# Reading a binder against carbonic anhydrase, one step at a time

The target is carbonic anhydrase from *Aegilops tauschii*, possibly a single domain of it.

Target sequence: MVFACADSRVCPSVTLGLEPGEAFTVRNIAAMVPCYCKNKHTGVGSAIEYAVCALKVEFIVVIGHSRCGGIKALLNLKDGADDTFHFVEDWVRIGYPARKKVKDECSEMPFEEQCGVLEKVRPFAPLATYHFVLCM

Starting binder sequence: QELTIEREFDPDYGPYKLVARAGDVEVAWIRLGRINVFEIYLNIDNIRESNRFARRLLRRLIREARAQ

Predicted complex (target, then binder):
């Protein structure tokens, strides 16, 4: 199974040399992998469930990239009622634990460098949780 | 420009990280997470080079992980 950013500069089939039928692929903003939640992000949840439990994929590959707009949006999120992009903001909140880590550990860095660190530290604990919950 | 592949220690993933560089510029890296999860990072400013090496890095890391 492949997760990749929806950014048009990223093409998973080119990156990995995939032919039709070789991979189950999900594209979204910032290549986020949500925690298991019955009532949120069910489109991605159903894709994970099908890949893990029905197709029994051997590997999961997550493709991130530099200068990701979704990661920038995540780092720029403000606490409060200013919801300019409701769906994008709700979606990128999946990365909030990683954002907190970057802000706690890298607060002295310039903003663009913090974006770079955040692009590299997305949590994968949700994938492990999906496997144990859905198949065990 | 000469491309190099180096193994690096990742604080979160240990010795299962491979980095491709063009000179001093990081063009792509891959690391093996838990439960057969691989992370790939592409330098979008070098996307052609990043694509060239991502498949090579993935295949190498899978082979090394299976040899354990």
């Amino acid at each position: 199974m492949v997760f990749a950013c929806a950014d048009s500069r990223v093409c998973p089939s080119v990156t990995l040399g995939l032919e039709p039928g070789e991979a189950f692929t999900v594209r979204n903003i910032a290549a986020m992998v949500p925690c298991y939640c019955k009532n949120k992000h069910t489109g991605v949840g159903s894709a994970i469930e099908y890949a893990v439990c029905a197709l029994k994929v051997e590997f999961i590959v997550v493709i991130g990239h530099s200068r990701c707009g979704g990661i920038k949006a995540l780092l720029n999120l403000k606490d409060g009622a200013d919801d300019t992009f409701h769906f994008v903001e709700d979606w990128v909140r999946i990365g909030y634990p990683a954002r907190k880590k970057v802000k706690d550990e890298c607060s002295e860095m310039p903003f663009e460098e913090q974006c770079g660190v955040l692009e590299k530290v997305r949590p994968f604990a949700p994938l492990a949780t999906y496997h144990f919950v859905l198949c065990m | 420009q000469e491309l190099t592949i180096e193994r690096e220690f990742d604080p979160d993933y240990g010795p299962y990280k491979l980095v491709a560089r063009a000179g001093d510029v990081e063009v792509a890296w891959i690391r093996l997470g838990r439960i057969n999860v691989f992370e790939i990072y592409l330098n979008i400013d070098n996307i052609r080079e990043s694509n060239r090496f991502a498949r090579r890095l993935l295949r190498r890391l899978i082979r090394e992980a299976r040899a354990q």

Every structure and every outcome below is a model's prediction; none of it was measured in an experiment.

## Step 1: K17->A + E39->D + N51->D

True or false: relative to the baseline, here the starting design, K17->A + E39->D + N51->D is predicted to favor binding to the target. In the binder, K17 on strand 2 has no steady target contact. E39 on strand 4 packs against target F124. N51 on helix 1 rests on target V14 and T15 and hydrogen-bonds to T15.

Result: False; it is predicted to disfavor binding, and the baseline stays put. D51 keeps all of N51's contacts and A17 still touches nothing steadily. D39 has only marginal contact with V62, K120 and F124. Its shorter side chain probably covers less of F124 in this pose, though the three mutations can't be separated.

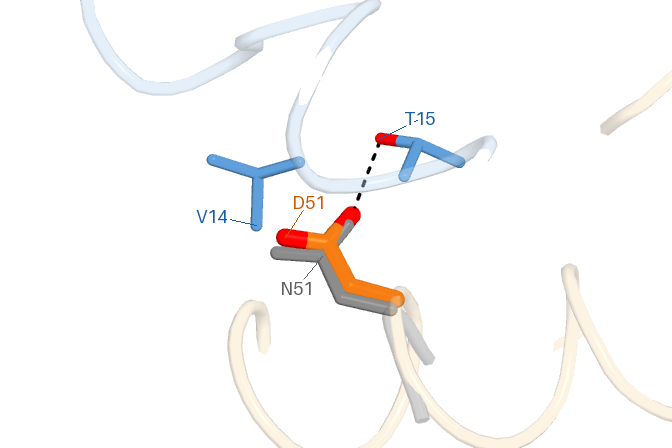
N51->D in close-up, old side chain gray and new one orange, with target residues V14 and T15 in blue. Here and below, any dashes link polar atoms that lie close in one sampled model; only those that persist from model to model count as bonds in the text.

## Step 2: Y13->Q + F38->W + Y41->K

Any predicted binding penalty from Y13->Q + F38->W + Y41->K? The binder's Y13, in a loop, only grazes target F124. F38, mid-strand 4, packs on F59 and V61. Y41, further along that strand, packs on H65, S66, E119 and K120 and hydrogen-bonds to E119.

Result: Yes, a penalty is predicted, and the starting design remains the baseline. W38 keeps V61 but loses its packing on F59, and Q13 touches nothing steadily. K41 forms a salt bridge with E119 but no longer packs on K120. Two positive charges are a likely poor match there, which may be part of the cost.

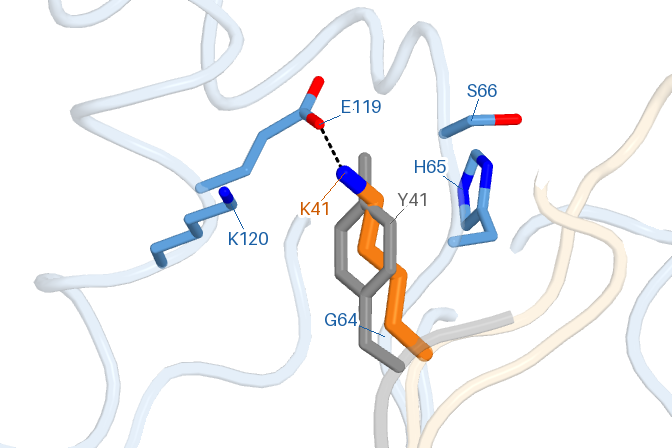
Y41->K in close-up, with target residues H65, S66, E119 and K120.

## Step 3: E26->D + L42->F + A54->V

Should I expect E26->D + L42->F + A54->V to boost predicted binding? The binder's E26, on strand 3, has a salt bridge with target K120. L42, at the end of strand 4, packs on T15, I63 and H65. A54, on helix 1, lightly touches T15.

Result: No, expect a predicted decline; the baseline is unchanged. D26 loses the salt bridge, plausibly because its side chain is shorter. F42 trades T15 for V10 while keeping I63 and H65, and V54 now packs on T15. More contact at position 54 doesn't rescue the trio.

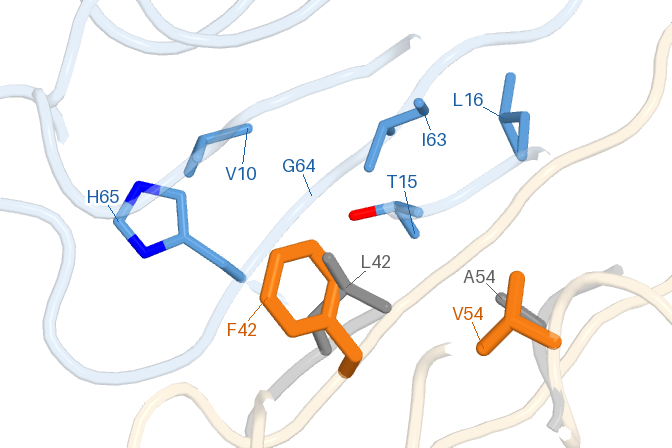
L42->F and A54->V in close-up, with target residues V10, T15, I63 and H65.

## Step 4: E26->D + I44->N + L58->F

Does E26->D + I44->N + L58->F give this binder better predicted affinity for the target than the baseline has? E26 again starts with its salt bridge to target K120. The binder's I44, in the loop after strand 4, packs on R9, H65 and R67. L58, on helix 1, barely reaches L16.

Result: No, poorer predicted affinity, so the starting design still leads. This time D26 keeps the salt bridge, and F58 packs on L16 and V61. N44 gains hydrogen bonds to H65 and S66 but gives up its packing on H65 and R67. Swapping a greasy side chain for a polar one is a likely cost, though not an isolated one.

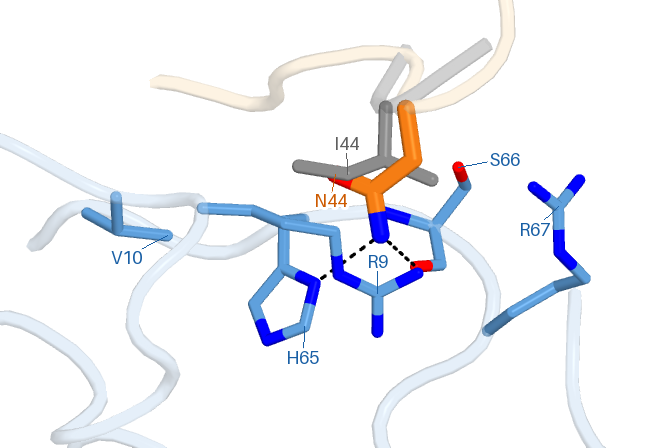
I44->N in close-up, with target residues R9, H65, S66 and R67.

## Step 5: Y13->F + I40->L + L42->S

Is predicted binding better after Y13->F + I40->L + L42->S, or not? In the baseline binder, Y13 only brushes target F124. I40, on strand 4, packs on V61 and I63. L42, two residues on, packs on T15, I63 and H65.

Result: Not. It's predicted to be worse, and the baseline holds. L40 keeps I63 but loses V61, while S42 loses all its side-chain packing. The strand's backbone hydrogen bonds survive at both positions. Small, polar serine probably can't replace leucine's hydrophobic cover.

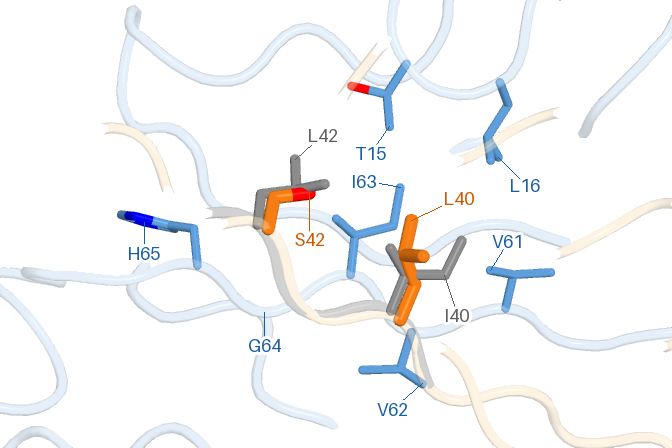
I40->L and L42->S in close-up, with target residues T15, V61, I63 and H65.

## Step 6: A28->T + I30->L + E39->D

True or false: relative to the baseline, A28->T + I30->L + E39->D is predicted to favor binding to the target. The binder's A28 and I30 sit on strand 3 without steady target contacts. E39, on neighboring strand 4, packs on target F124.

Result: True, and by a large predicted margin; this becomes the new baseline. T28 and L30 both pack on F124. D39 forms a salt bridge with R122 and packs on P123 and F124. Elsewhere, W29 and R31 lose their contacts with K120, so the interface has rearranged. Opposite charges at R122 and added hydrophobic cover on F124 probably help, but credit belongs to the set: E39->D was also part of the losing trio in Step 1.

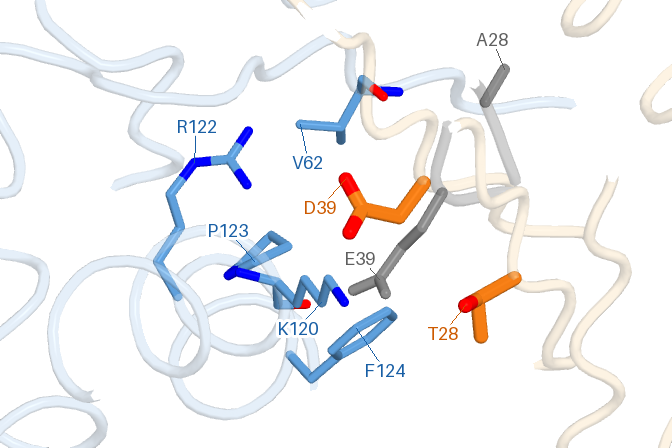
A28->T and E39->D in close-up, with target residues R122, P123 and F124.

## Step 7: P15->Q + D24->R + N43->D

Any predicted binding penalty from P15->Q + D24->R + N43->D? The binder's P15, on strand 2, and D24, in a loop, have no steady target contacts. N43, in the loop after strand 4, just touches target S66.

Result: None; it's a predicted bonus, and these mutations join the baseline. The new side chains hardly change the direct contacts: Q15 and R24 have none that are steady, and D43 still only grazes S66. Elsewhere, L32 packs on V133 and D39 on R122. The contacts don't explain which mutation helps.

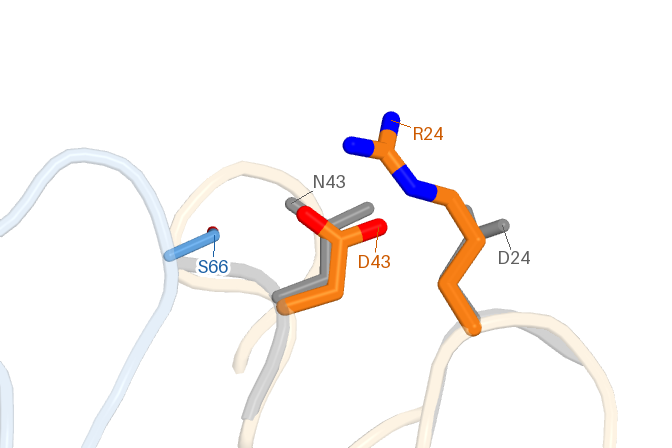
D24->R and N43->D in close-up, with target residue S66.

## Step 8: F38->L + I44->H + R66->M

Should I expect F38->L + I44->H + R66->M to boost predicted binding? The binder's F38 packs on target F59 and V61. I44 packs on R9, H65 and R67. R66, near the end of helix 1, has no steady contact in this baseline.

Result: No, expect a steep predicted decline; the Step 7 design remains the baseline. L38 still packs on F59 and V61, and M66 touches nothing steadily. H44 gains a hydrogen bond to R9 but loses its packing on H65 and R67. As with asparagine in Step 4, a more polar side chain at 44 is a plausible liability, while leucine's loss of aromaticity at 38 may also matter.

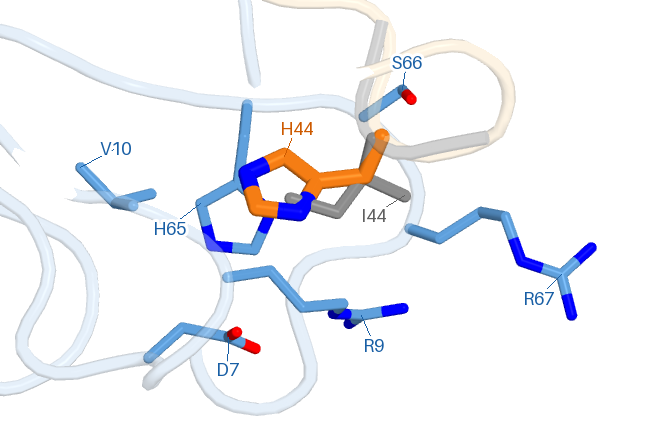
I44->H in close-up, with target residues R9, H65, S66 and R67.

## Step 9: E26->I + R34->G + I62->V

Does E26->I + R34->G + I62->V give this binder better predicted affinity for the target than the baseline has? The binder's E26 packs on target K120 and forms a salt bridge with it. R34, in the loop between strands 3 and 4, packs on M136. I62, on helix 1, has no steady contact.

Result: No, about equal predicted affinity, so the baseline doesn't move. I26 still packs on K120 but can't form the salt bridge. G34 has no side chain to cover M136, while V62 picks up F59. Gains and losses may offset each other, and the K120 salt bridge doesn't look indispensable.

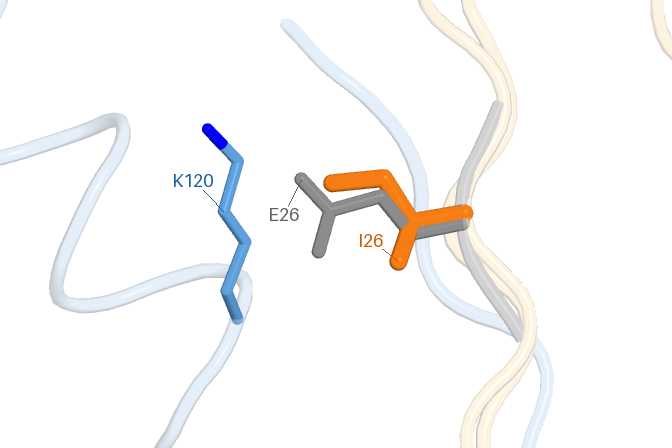
E26->I in close-up, with target residue K120.

## Step 10: K17->A + L30->M + L58->F

Is predicted binding better after K17->A + L30->M + L58->F, or not? On the binder's strand 2, K17 barely touches target F124. L30, on strand 3, packs on that same F124. L58, on helix 1, grazes L16.

Result: Better, yes, by prediction, and all three mutations enter the baseline. A17 and M30 both pack on F124, while F58 packs on L16 and V61. D39 gives up its salt bridge with R122, but E8 makes one. Phenylalanine's larger hydrophobic surface probably suits L16 and V61, yet it made the same contacts in Step 4's losing trio, so it can't take sole credit.

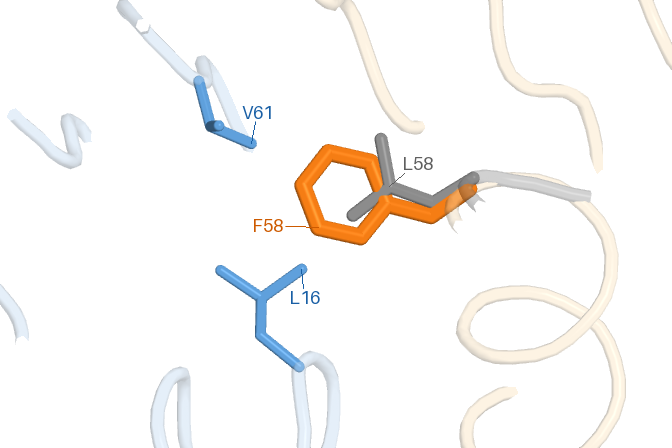
L58->F in close-up, with target residues L16 and V61.

## Step 11: Y13->F + R24->E + E26->D

True or false: relative to the baseline, Y13->F + R24->E + E26->D is predicted to favor binding to the target. The binder's Y13 now packs on target A125 and A128. R24 barely touches S66. E26 packs on K120 and has salt bridges with K120 and R122.

Result: False; predicted binding is essentially unaffected, and the baseline stays. F13 keeps both alanines and adds F124. E24 loses its faint contact, and D26 only skims K120. Phenylalanine, still aromatic but less polar, may offset some of the lost charge pairing.

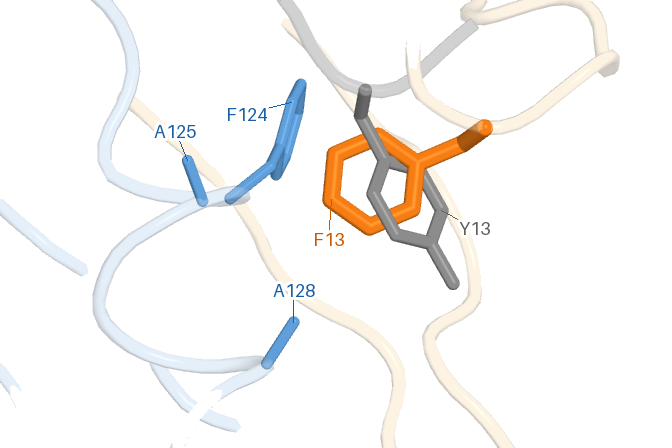
Y13->F in close-up, the old binder laid onto the new pose, with target residues F124, A125 and A128.

## Step 12: D10->S + F38->R + D39->A

Any predicted binding penalty from D10->S + F38->R + D39->A? The binder's D10, on strand 1, packs on target F124. F38 packs on F59 and V61. Next to it, D39 packs on R122 and P123.

Result: Yes, a large predicted penalty; the baseline is untouched. S10 loses F124, and A39 swaps R122 and P123 for F124. R38 still packs on F59 and V61, but it brings a positive charge to a hydrophobic patch, a likely mismatch. Removing acids near R122 may add to the cost.

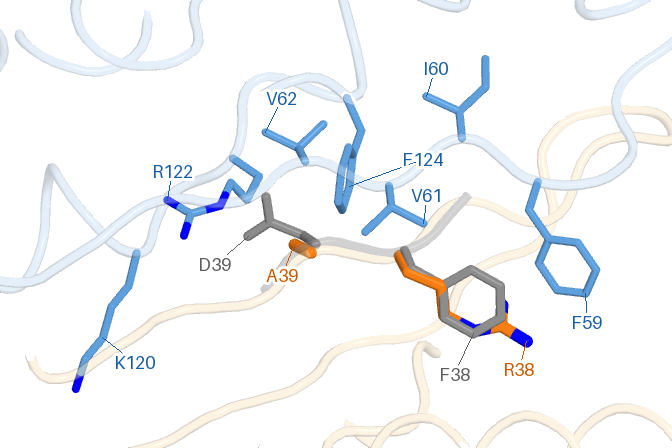
F38->R and D39->A in close-up, with target residues F59, V61, R122 and F124.

## Step 13: E26->D + D39->Y + D45->Q

Should I expect E26->D + D39->Y + D45->Q to boost predicted binding? The binder's E26 pairs with target K120 and R122. D39 packs on R122 and P123. D45, in the loop after strand 4, has a salt bridge with R67.

Result: No, expect no predicted change, and no new baseline. D26 barely meets R122. Q45 replaces the salt bridge with a hydrogen bond to R67 and packs on it. Y39 spreads across V62, G64, K120, R122 and P123, and hydrogen-bonds to the backbone of E119. That broad contact probably compensates for lost charge.

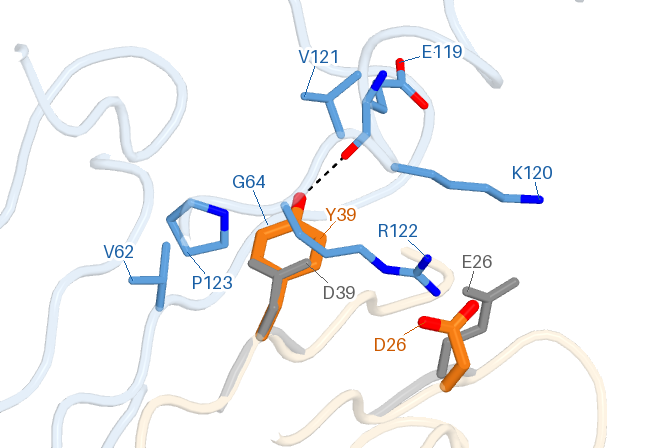
E26->D and D39->Y in close-up, with target residues V62, K120, R122 and P123.

## Step 14: I40->L + A54->K + I62->T

Does I40->L + A54->K + I62->T give this binder better predicted affinity for the target than the baseline has? The binder's I40 packs on target V61 and I63. On helix 1, A54 lightly touches T15 and I62 lightly touches F59.

Result: No, much poorer predicted affinity; the baseline survives. L40 keeps its backbone hydrogen bonds but loses its packing on V61 and I63. K54 packs on T15 and T62 on F59, so the helix gains contact without a predicted benefit. Lost hydrophobic cover at 40 is the likeliest visible cause.

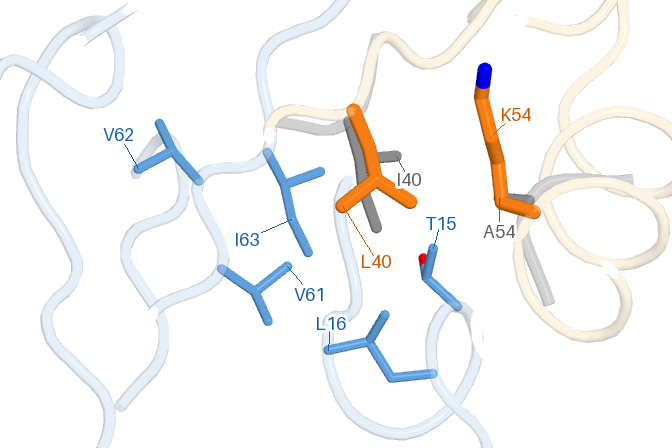
I40->L and A54->K in close-up, with target residues T15, V61 and I63.

## Step 15: E8->Q + N36->Y + V37->L

Is predicted binding better after E8->Q + N36->Y + V37->L, or not? The binder's E8, on strand 1, has a salt bridge with target R122. N36, at the start of strand 4, packs on F59. V37, beside it, packs on F124 and L127.

Result: Not. It's predicted to be far worse, and the baseline stands. Q8 keeps only a hydrogen bond to R122. Y36 retains N36's contacts, and L37 adds I60. The contacts don't account for so large a drop; crowding by two bulkier side chains is one possibility.

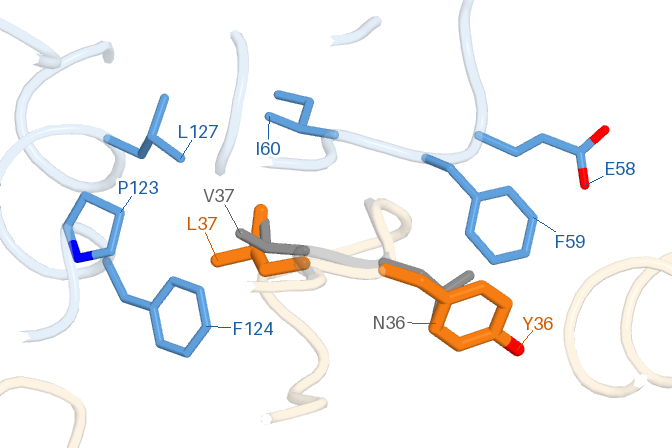
N36->Y and V37->L in close-up, with target residues F59, I60, F124 and L127.

## Step 16: R24->S + L42->S + A54->Y

True or false: relative to the baseline, R24->S + L42->S + A54->Y is predicted to favor binding to the target. The binder's R24 only grazes target S66. L42 packs on T15, I63 and H65. A54 touches T15 lightly.

Result: False; it is predicted to disfavor binding, and the baseline is kept. S24 has no steady contact. S42 still packs on H65 but loses T15 and I63, while Y54 packs on T15. As in Step 5, serine probably offers too little hydrophobic surface at 42.

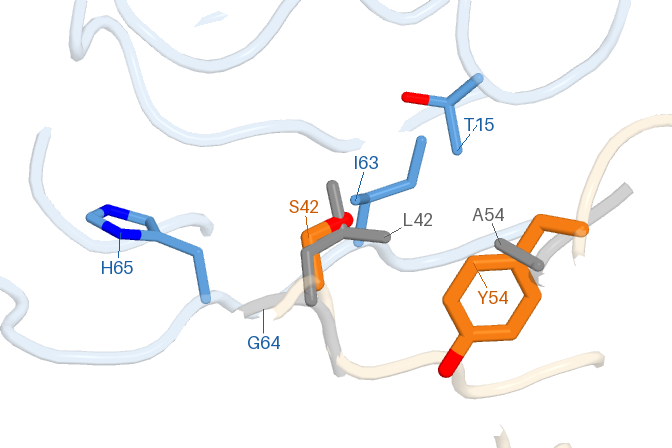
L42->S and A54->Y in close-up, with target residues T15, I63 and H65.

## The final design

The overall best is the design from Step 10, predicted to bind far better than the start.

Final binder sequence: QELTIEREFDPDYGQYALVARAGRVEVTWMRLGRINVFDIYLDIDNIRESNRFARRLFRRLIREARAQ

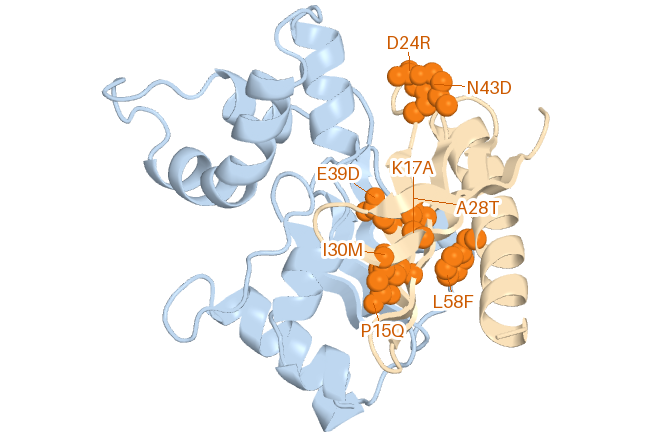
The whole final complex, target pale blue and binder pale orange, with side chains that differ from the start shown as orange spheres.

## What this target wants from a binder

The predictions favor a binder whose strand 4 pairs with the target's edge strand, F59 to H65, and offers it hydrophobic side chains. F38 covers F59 and V61, I40 covers V61 and I63, and L42 covers T15, I63 and H65. Every replacement tried at these three positions came in a losing set, including fairly conservative ones, so keeping them is the cautious choice. I44 belongs with them: both polar replacements lost.

Target F124 is the second anchor. A17, T28, M30, L32 and V37 gather around it, favoring small or hydrophobic side chains, with D10 at the edge. Nearby K120 and R122 suit acids such as E8 and E26. No single acid is proven essential: E26 tolerates replacement in some sets, and tyrosine at 39 held level where alanine was in a badly losing set.

On helix 1, N51 meets V14 and T15, and F58 meets L16 and V61. Keep A54 small: valine, lysine and tyrosine all gained contact with T15, and all sat in losing sets. More contact is not automatically better.

Avoid serine at 42, polar side chains at 44 and a positive charge at 38. Be wary of lysine at 41, where tyrosine serves E119 and K120 together. Since mutations always came in threes, treat these as leanings of the model, not settled rules.